Researcher: The target is a GNAT family N-acetyltransferase from Rheinheimera.

Target sequence: MTILVFASKFNFKTTRLQIQPLCPDDKALYIKLYTDERVMRFIMPALTEEQAEISFQNALKLNANLNTDRLFLTVRLLEELKPSALCCISHLDRKNGIAEIGNIVLPEAHGKQIAQDATKALIEQIQQMLAISHFVMDINKNNLAAIRGAKLLGFAQESESSNQYHKHL

Starting nanobody, numbered sequentially along the chain: EVQLQASGGGLVQAGGSLRLSCAASRSINPSVKNGWYRQAPGKQRELVASINRDGKLNYPDSVKGRFAISRDNAENTVYLQMNSLKPEDTAVYYCNTTSPFFPEFWGQGTQVTVSS

In silico complex, binder last:
Amino acid sequence: MTILVFASKFNFKTTRLQIQPLCPDDKALYIKLYTDERVMRFIMPALTEEQAEISFQNALKLNANLNTDRLFLTVRLLEELKPSALCCISHLDRKNGIAEIGNIVLPEAHGKQIAQDATKALIEQIQQMLAISHFVMDINKNNLAAIRGAKLLGFAQESESSNQYHKHL
Amino acid sequence: EVQLQASGGGLVQAGGSLRLSCAASRSINPSVKNGWYRQAPGKQRELVASINRDGKLNYPDSVKGRFAISRDNAENTVYLQMNSLKPEDTAVYYCNTTSPFFPEFWGQGTQVTVSS
């Protein structure tokens, strides 16, 4: 008898993306993302390689937990299977039907709407699998590109000074 | 090594005060959300204070009005001011930092003991 962890259910495609759970072979992608100052500029100071490796191991442990409220997925272009981003559930509230989501994108993948495509697909998967209809993104107010992308996906700012963006289906 | 170091615990008489500090290692500032949690023996870990990126504060009723979270981004430090302490506040106190983009960083705990 095989027990499937929750994360394993999040393996899906879009027209041009493959999205799947973070696995041990993704260490290089993870470290590259979290140690890059351009990538981290709207999040926090970039991690050292040692910090990023500890964070990577913790992300794998969270994905392996049968009842996790956090989920870390890789985003790859189907062409070449080139790693491009991570896509995340940062907090899953099954009881109240709320999912907080986010993404982090390699600099070379910027301007290709990869974050927008991945976010749209993740929302559809969460809704289909969990019947969740309320989505939240936390977006730094200076990250104008991410704000524009969220608004095009139907997110609205909680209030004029808030970093919180909401979408109701 | 990425660690949040909680300090400032100790033994205090009921009605007293303590101020806990949670210092990040060199390359982490408080990010999206910071929190303080506590765990008494045989109990589950529970939230006692949080502050999000917008500065919105959250406290459970058991500590509201007695505890105050604050943070100093320039020093990478989060504080918990605990006033009017009760024996029920006896626990190991932990701090964390969370973000949509990576797993929580947790500090090592600091023991708070409130004698009657």

Modeller: All structures and binding effects here are inferred by computation, not observed.

Researcher: What does R53T do in the binder's CDR2?

Modeller: It is predicted to strengthen binding, so this mutant becomes the best design so far. The arginine forms a salt bridge with target D138, whereas threonine hydrogen-bonds to D138 and N163. Binder K33 also gains a salt bridge with target E100, and binder P100 reaches D138, although binder D54 loses a hydrogen bond to N163. The shorter side chain may let neighbouring loops settle closer.

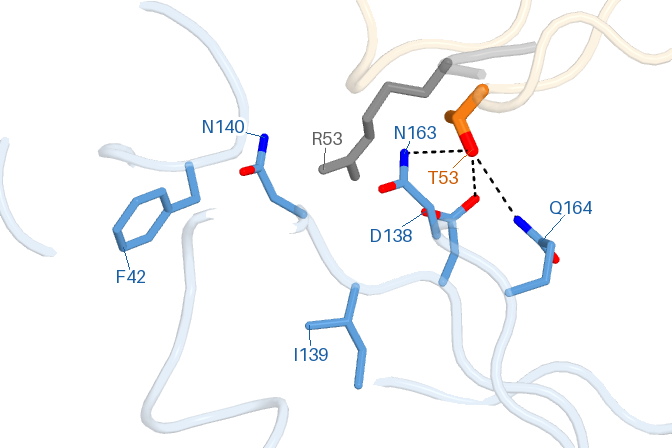
R53T near target D138, N140 and N163, with the old side chain gray, the new one orange and the target's residues blue. Throughout, dashed lines are the polar contacts of just the one model drawn; the text follows the consensus of the predictions, so the two can differ.

Researcher: What about S31V in CDR1 together with T53N?

Modeller: This mutant ranks lower, and neither substitution is kept. Valine still touches target I43 but cannot make the serine's hydrogen bonds to N140 and the F42 backbone. Asparagine holds target D138 and lets go of N163, while binder K56 loses a salt bridge with target E158. Lost polar contacts are a plausible cause, though either substitution could be responsible.

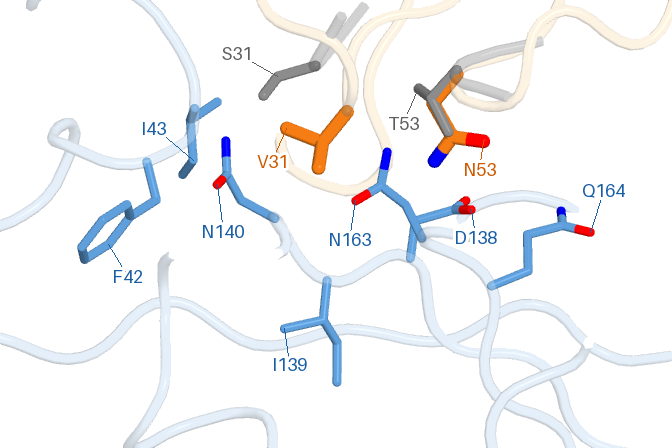
S31V and T53N with target F42, I43, D138, N140 and N163.

Researcher: And I28Y with K33L, both in CDR1?

Modeller: Computed binding goes down, so the pair is dropped. Tyrosine rests against target M44, which isoleucine only grazes, but uncharged leucine gives up the salt bridge to target E100. The binder also shifts on the surface, and its P103 loses target L62. The added contact apparently does not make up for these losses.

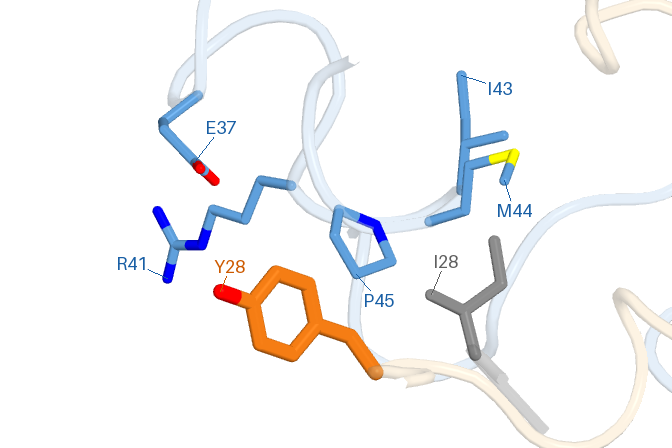
I28Y beside target I43, M44 and P45.

Researcher: How does F101Q in CDR3 fare?

Modeller: It ranks about the same, and phenylalanine stays. Glutamine preserves the backbone hydrogen bond to target Y34 and the contact with I43, trading target G102 and N103 for I104. A backbone bond needs no particular side chain, which may be why the ring is dispensable.

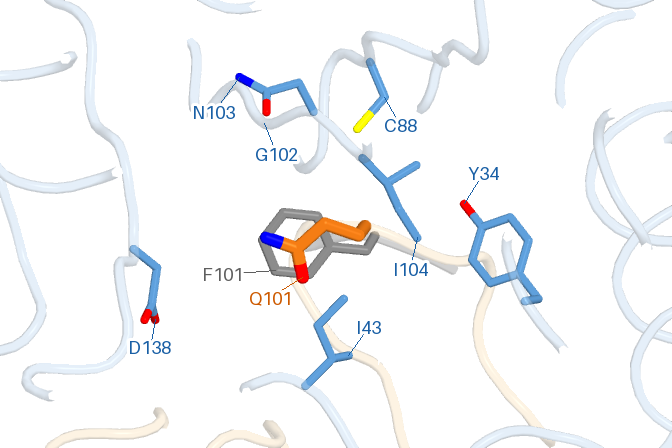
F101Q among target Y34, I43, G102, N103 and I104.

Researcher: Suppose D54V in CDR2 is combined with P103L in CDR3.

Modeller: That is expected to hurt badly, and it is discarded. No reliable bound arrangement emerges, so I can only describe what is removed. The aspartate hydrogen-bonds to target S162 and the N163 backbone, and the proline nestles against target N58, A59, L62 and F72. Valine cannot supply those bonds, and leucine lacks proline's rigidity, so either could matter.

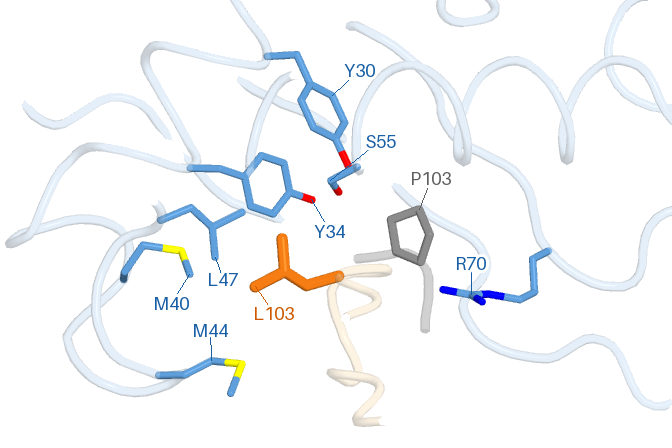
P103L with target Y30, Y34, M44, S55 and R70.

Researcher: What happens with F101Y and F102L in CDR3?

Modeller: Computed binding goes up, and both join T53 in the best design so far. Tyrosine keeps the backbone bond to target Y34 and adds a hydrogen bond to the D138 backbone. Leucine no longer reaches target I43, but retains the greasy contact with Y34 and M44 and the backbone bond to R70. In CDR1, binder R26 gains hydrogen bonds to target Q51 and the A46 backbone. Neither substitution can be credited alone.

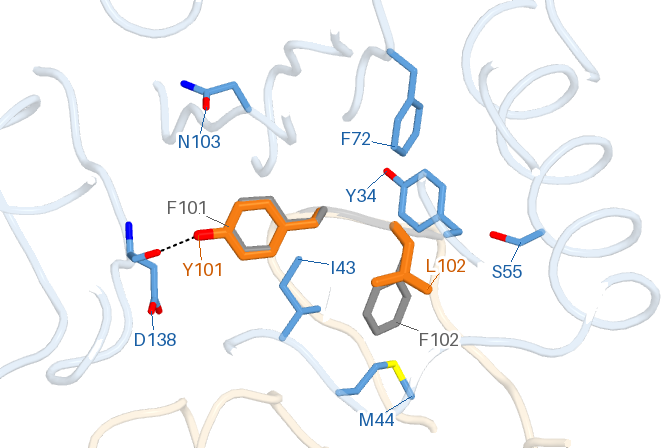
F101Y and F102L with target Y34, I43, M44, N103 and D138.

Researcher: In the same loop, what about S99Y with P103S?

Modeller: The pair is predicted to weaken binding and is not adopted. Tyrosine reaches target M44, but the backbone bond from position 99 to target R70 disappears, as does binder E104's salt bridge with R70. Serine at 103 touches only target N58, leaving A59, L62 and F72. A small polar residue is probably a poor cover for that hydrophobic patch.

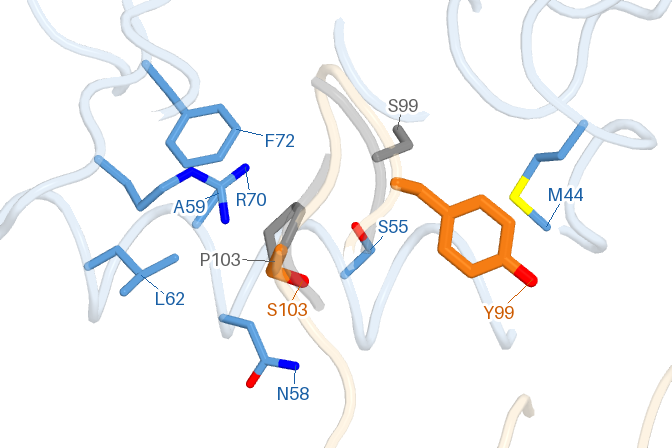
P103S and S99Y with target M44, N58, A59, L62, R70 and F72.

Researcher: And S99E with L102N?

Modeller: This mutant ranks far lower, with no dependable placement on the target, and is set aside. Both original residues bond through their backbones to target R70. Glutamate might seem a natural partner for that arginine, but it arrives with a polar asparagine where leucine meets target Y34 and M44. Losing that hydrophobic contact is one possible explanation.

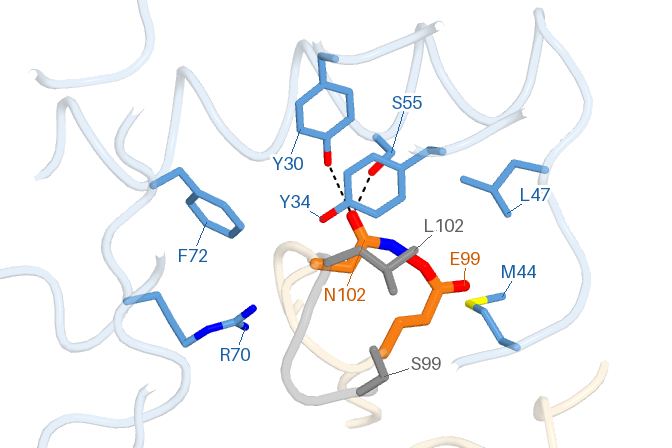
L102N and S99E near target Y34, M44, R70 and F72.

Researcher: Back in CDR1, what do N29G and S31N do?

Modeller: They are expected to help, and both enter the best design so far. Position 29 only brushes the target before and after. Serine 31 at this stage hydrogen-bonds to target N140, whereas asparagine bonds to the F42 backbone and lies against F42 and I43. The binder's framework residues E1 and V2 now meet target I54 and Q51, respectively. Binder T53 loses a bond to target Q164, but binder D54 escapes the like charge of target E158. Glycine's flexibility may assist this adjustment, though the two effects cannot be separated.

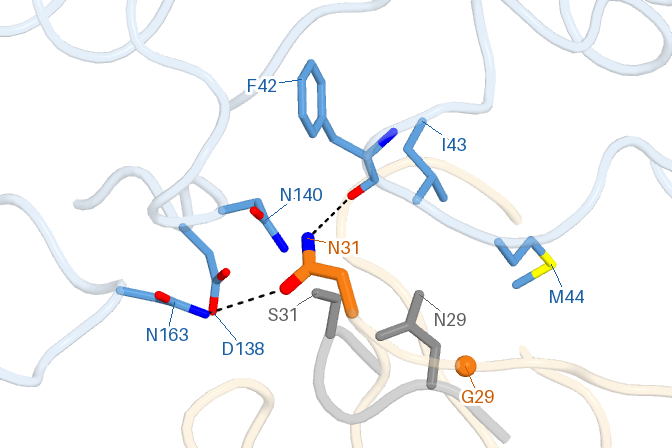
S31N and N29G with target F42, I43, M44 and N140.

Researcher: What if CDR2 takes T53R and D54Y?

Modeller: Computed binding falls sharply, so threonine and aspartate remain. These compact residues hydrogen-bond to target D138, S162 and N163, and with the bulky replacements no convincing complex is found. Arginine at 53 is accommodated in the starting design, so I suspect position 54 more.

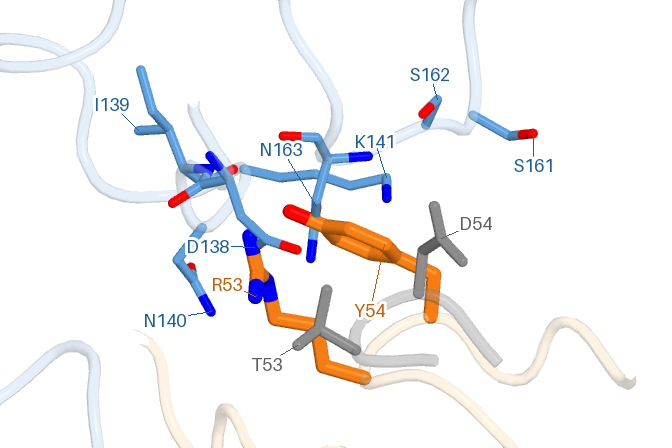
D54Y and T53R laid onto the earlier design's pose, near target D138, N140, S162 and N163.

Researcher: How about V32N in CDR1 with T98W in CDR3?

Modeller: Predicted binding is essentially unchanged, and the pair is not carried forward. Valine skims target I43 and M44, while asparagine makes no lasting contact. Tryptophan reaches target R70, S90 and H91 from a position where threonine has no regular partner, and binder S27 meets target P45. The contacts do not explain why these additions bring no gain.

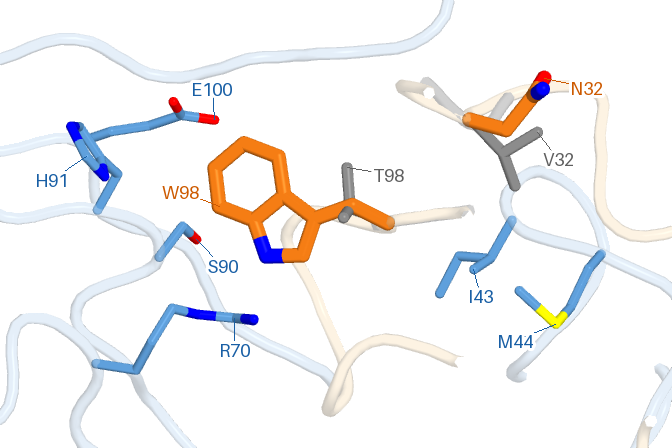
T98W and V32N with target I43, M44, R70, S90 and H91.

Researcher: What does D54Y do alongside P100L in CDR3?

Modeller: It is predicted to weaken binding greatly, and both are left out. Tyrosine leans on target S162 and Q164 without the aspartate's hydrogen bonds. Leucine touches target S90 and E100, but loses the proline's backbone bond to S90 and its contact with D138. Binder Y101's bond to the D138 backbone and the framework contacts also go. Nonspecific contact seems a poor exchange for these hydrogen bonds.

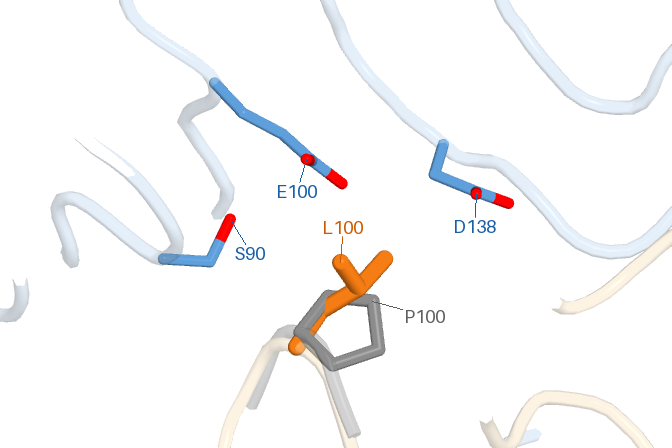
P100L beside target S90, E100 and D138.

Researcher: And D54L by itself?

Modeller: It ranks far lower and is not kept, with no trustworthy binding geometry. This time the effect belongs to position 54 alone. Leucine is close to aspartate in size, but its side chain cannot hydrogen-bond to the target loop carrying S162 and N163. That polar attachment appears important, consistent with the valine and tyrosine mutants.

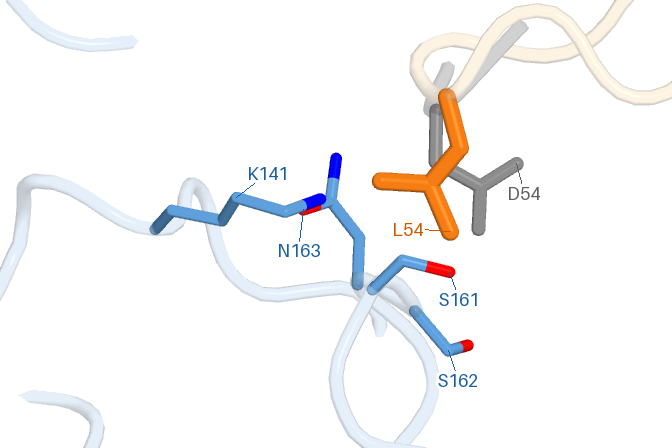
D54L laid onto the earlier design's pose, near target K141, S161, S162 and N163.

Researcher: What comes of R26Y in CDR1 with Y101W?

Modeller: The combination is expected to hurt considerably, so the best design so far stands. Arginine hydrogen-bonds to target Q51 and the backbone of P45 and A46, whereas tyrosine merely contacts M44. Tryptophan keeps the bond to target Y34 and swaps the D138 backbone for that of target N103, while binder P100 loses its bond to target S90. Either the missing arginine or the larger ring could be the cause.

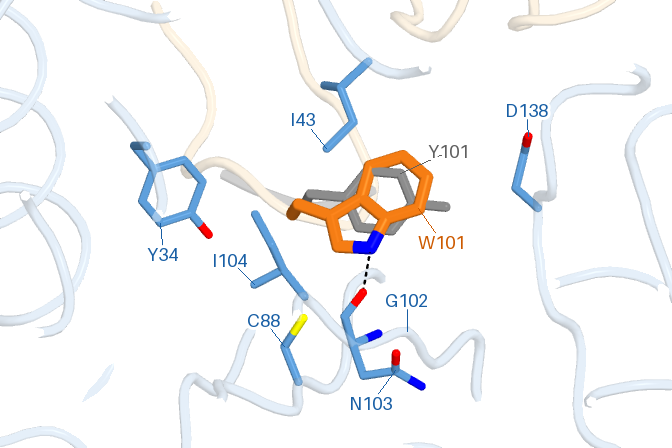
Y101W among target Y34, I43, N103, I104 and D138.

Researcher: What about Y101H alone?

Modeller: Computed binding holds about level, and tyrosine is retained. Histidine keeps the backbone bond to target Y34 and the contact with I43. Like tryptophan, it bonds to the backbone of target N103 instead of D138. So the D138 bond appears replaceable, and its loss alone is unlikely to explain the previous mutant.

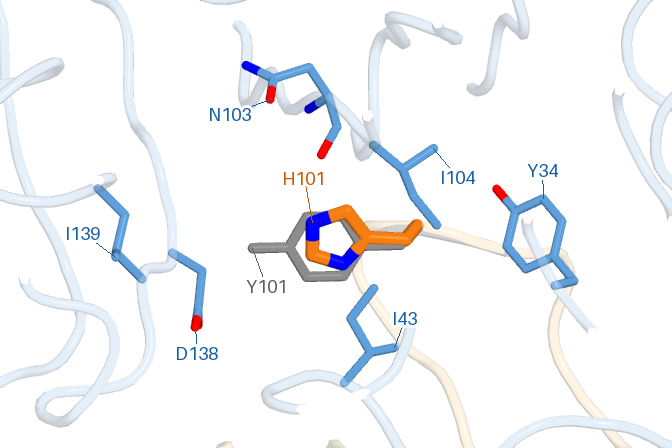
Y101H with target Y34, I43, N103 and D138.

Researcher: How does K33Y in CDR1 do with L102K?

Modeller: This mutant ranks much lower and is dropped. Lysine 33 has no stable contact in the current design, and tyrosine there adds hydrogen bonds to target E100 and D138. Lysine at 102, however, abandons target Y34 and M44, loses the backbone bond to R70, and lies against F72 and R70, close to the arginine's positive charge. The framework contacts vanish too. Repulsion and lost hydrophobic contact probably outweigh the new bonds.

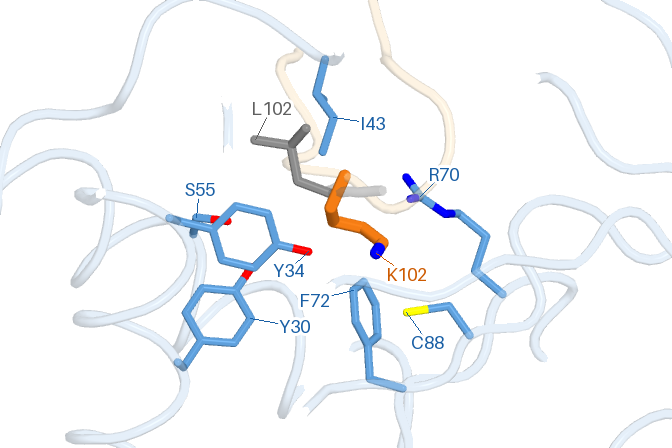
L102K near target Y34, R70 and F72.

Researcher: And R26M with F105Y in CDR3?

Modeller: Predicted binding drops steeply, so neither is kept. Methionine touches target M44 but makes none of the arginine's hydrogen bonds to P45, A46 and Q51. Tyrosine at 105 leaves the phenylalanine's place against M44 and only grazes target L47, S55 and N58. Both mutants lacking R26 fare badly, which suggests it matters, although each has a second substitution.

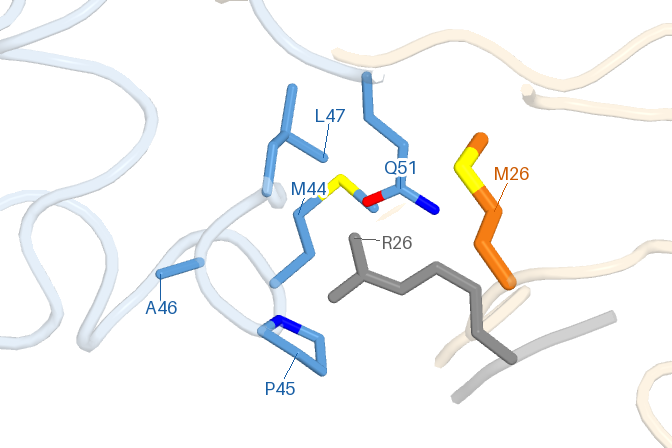
R26M beside target M44, P45, A46 and Q51.

Researcher: Which design is best overall?

Modeller: The one carrying N29G, S31N, R53T, F101Y and F102L. It ranks far higher than the start, and its predicted interface is moderately confident.

Final sequence: EVQLQASGGGLVQAGGSLRLSCAASRSIGPNVKNGWYRQAPGKQRELVASINTDGKLNYPDSVKGRFAISRDNAENTVYLQMNSLKPEDTAVYYCNTTSPYLPEFWGQGTQVTVSS

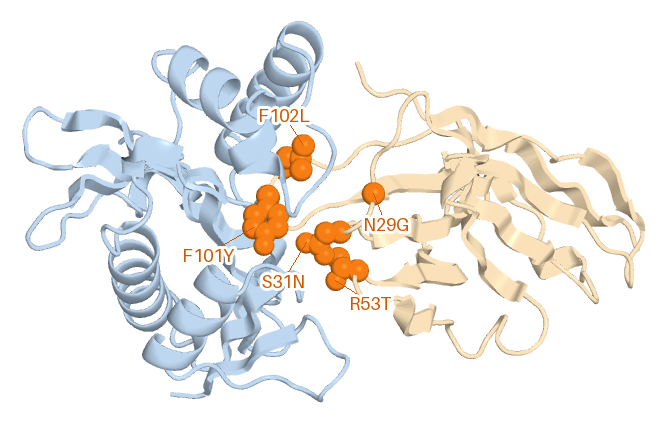
The whole final complex, with the target pale blue, the binder pale orange and side chains that differ from the start as orange spheres.

Researcher: What does this target want from a binder?

Modeller: The predictions favor a hydrophobic CDR3 core with hydrogen bonds on either side. Binder L102 covers target Y34 and M44, F105 also meets M44, and P103 fits against N58, A59, L62 and F72. The backbone of binder positions 99 to 102 bonds to target R70, S90 and Y34. Position 101 is more forgiving, with glutamine matching phenylalanine and histidine matching tyrosine.

In CDR2, the predictions favor compact polar residues: threonine at 53 for target D138 and N163, and aspartate at 54 for S162 and N163. Each of these preferences is supported by a single substitution. In CDR1, they favor arginine at 26 for target P45, A46 and Q51, and glycine at 29 paired with asparagine at 31, which holds the F42 backbone.

They argue against hydrophobic or aromatic residues at 54 and, on the weaker evidence of paired substitutions, against polar or charged residues at 102, replacing the prolines at 100 and 103, or removing R26. Extra bulk that only adds contact is not enough to improve predicted binding.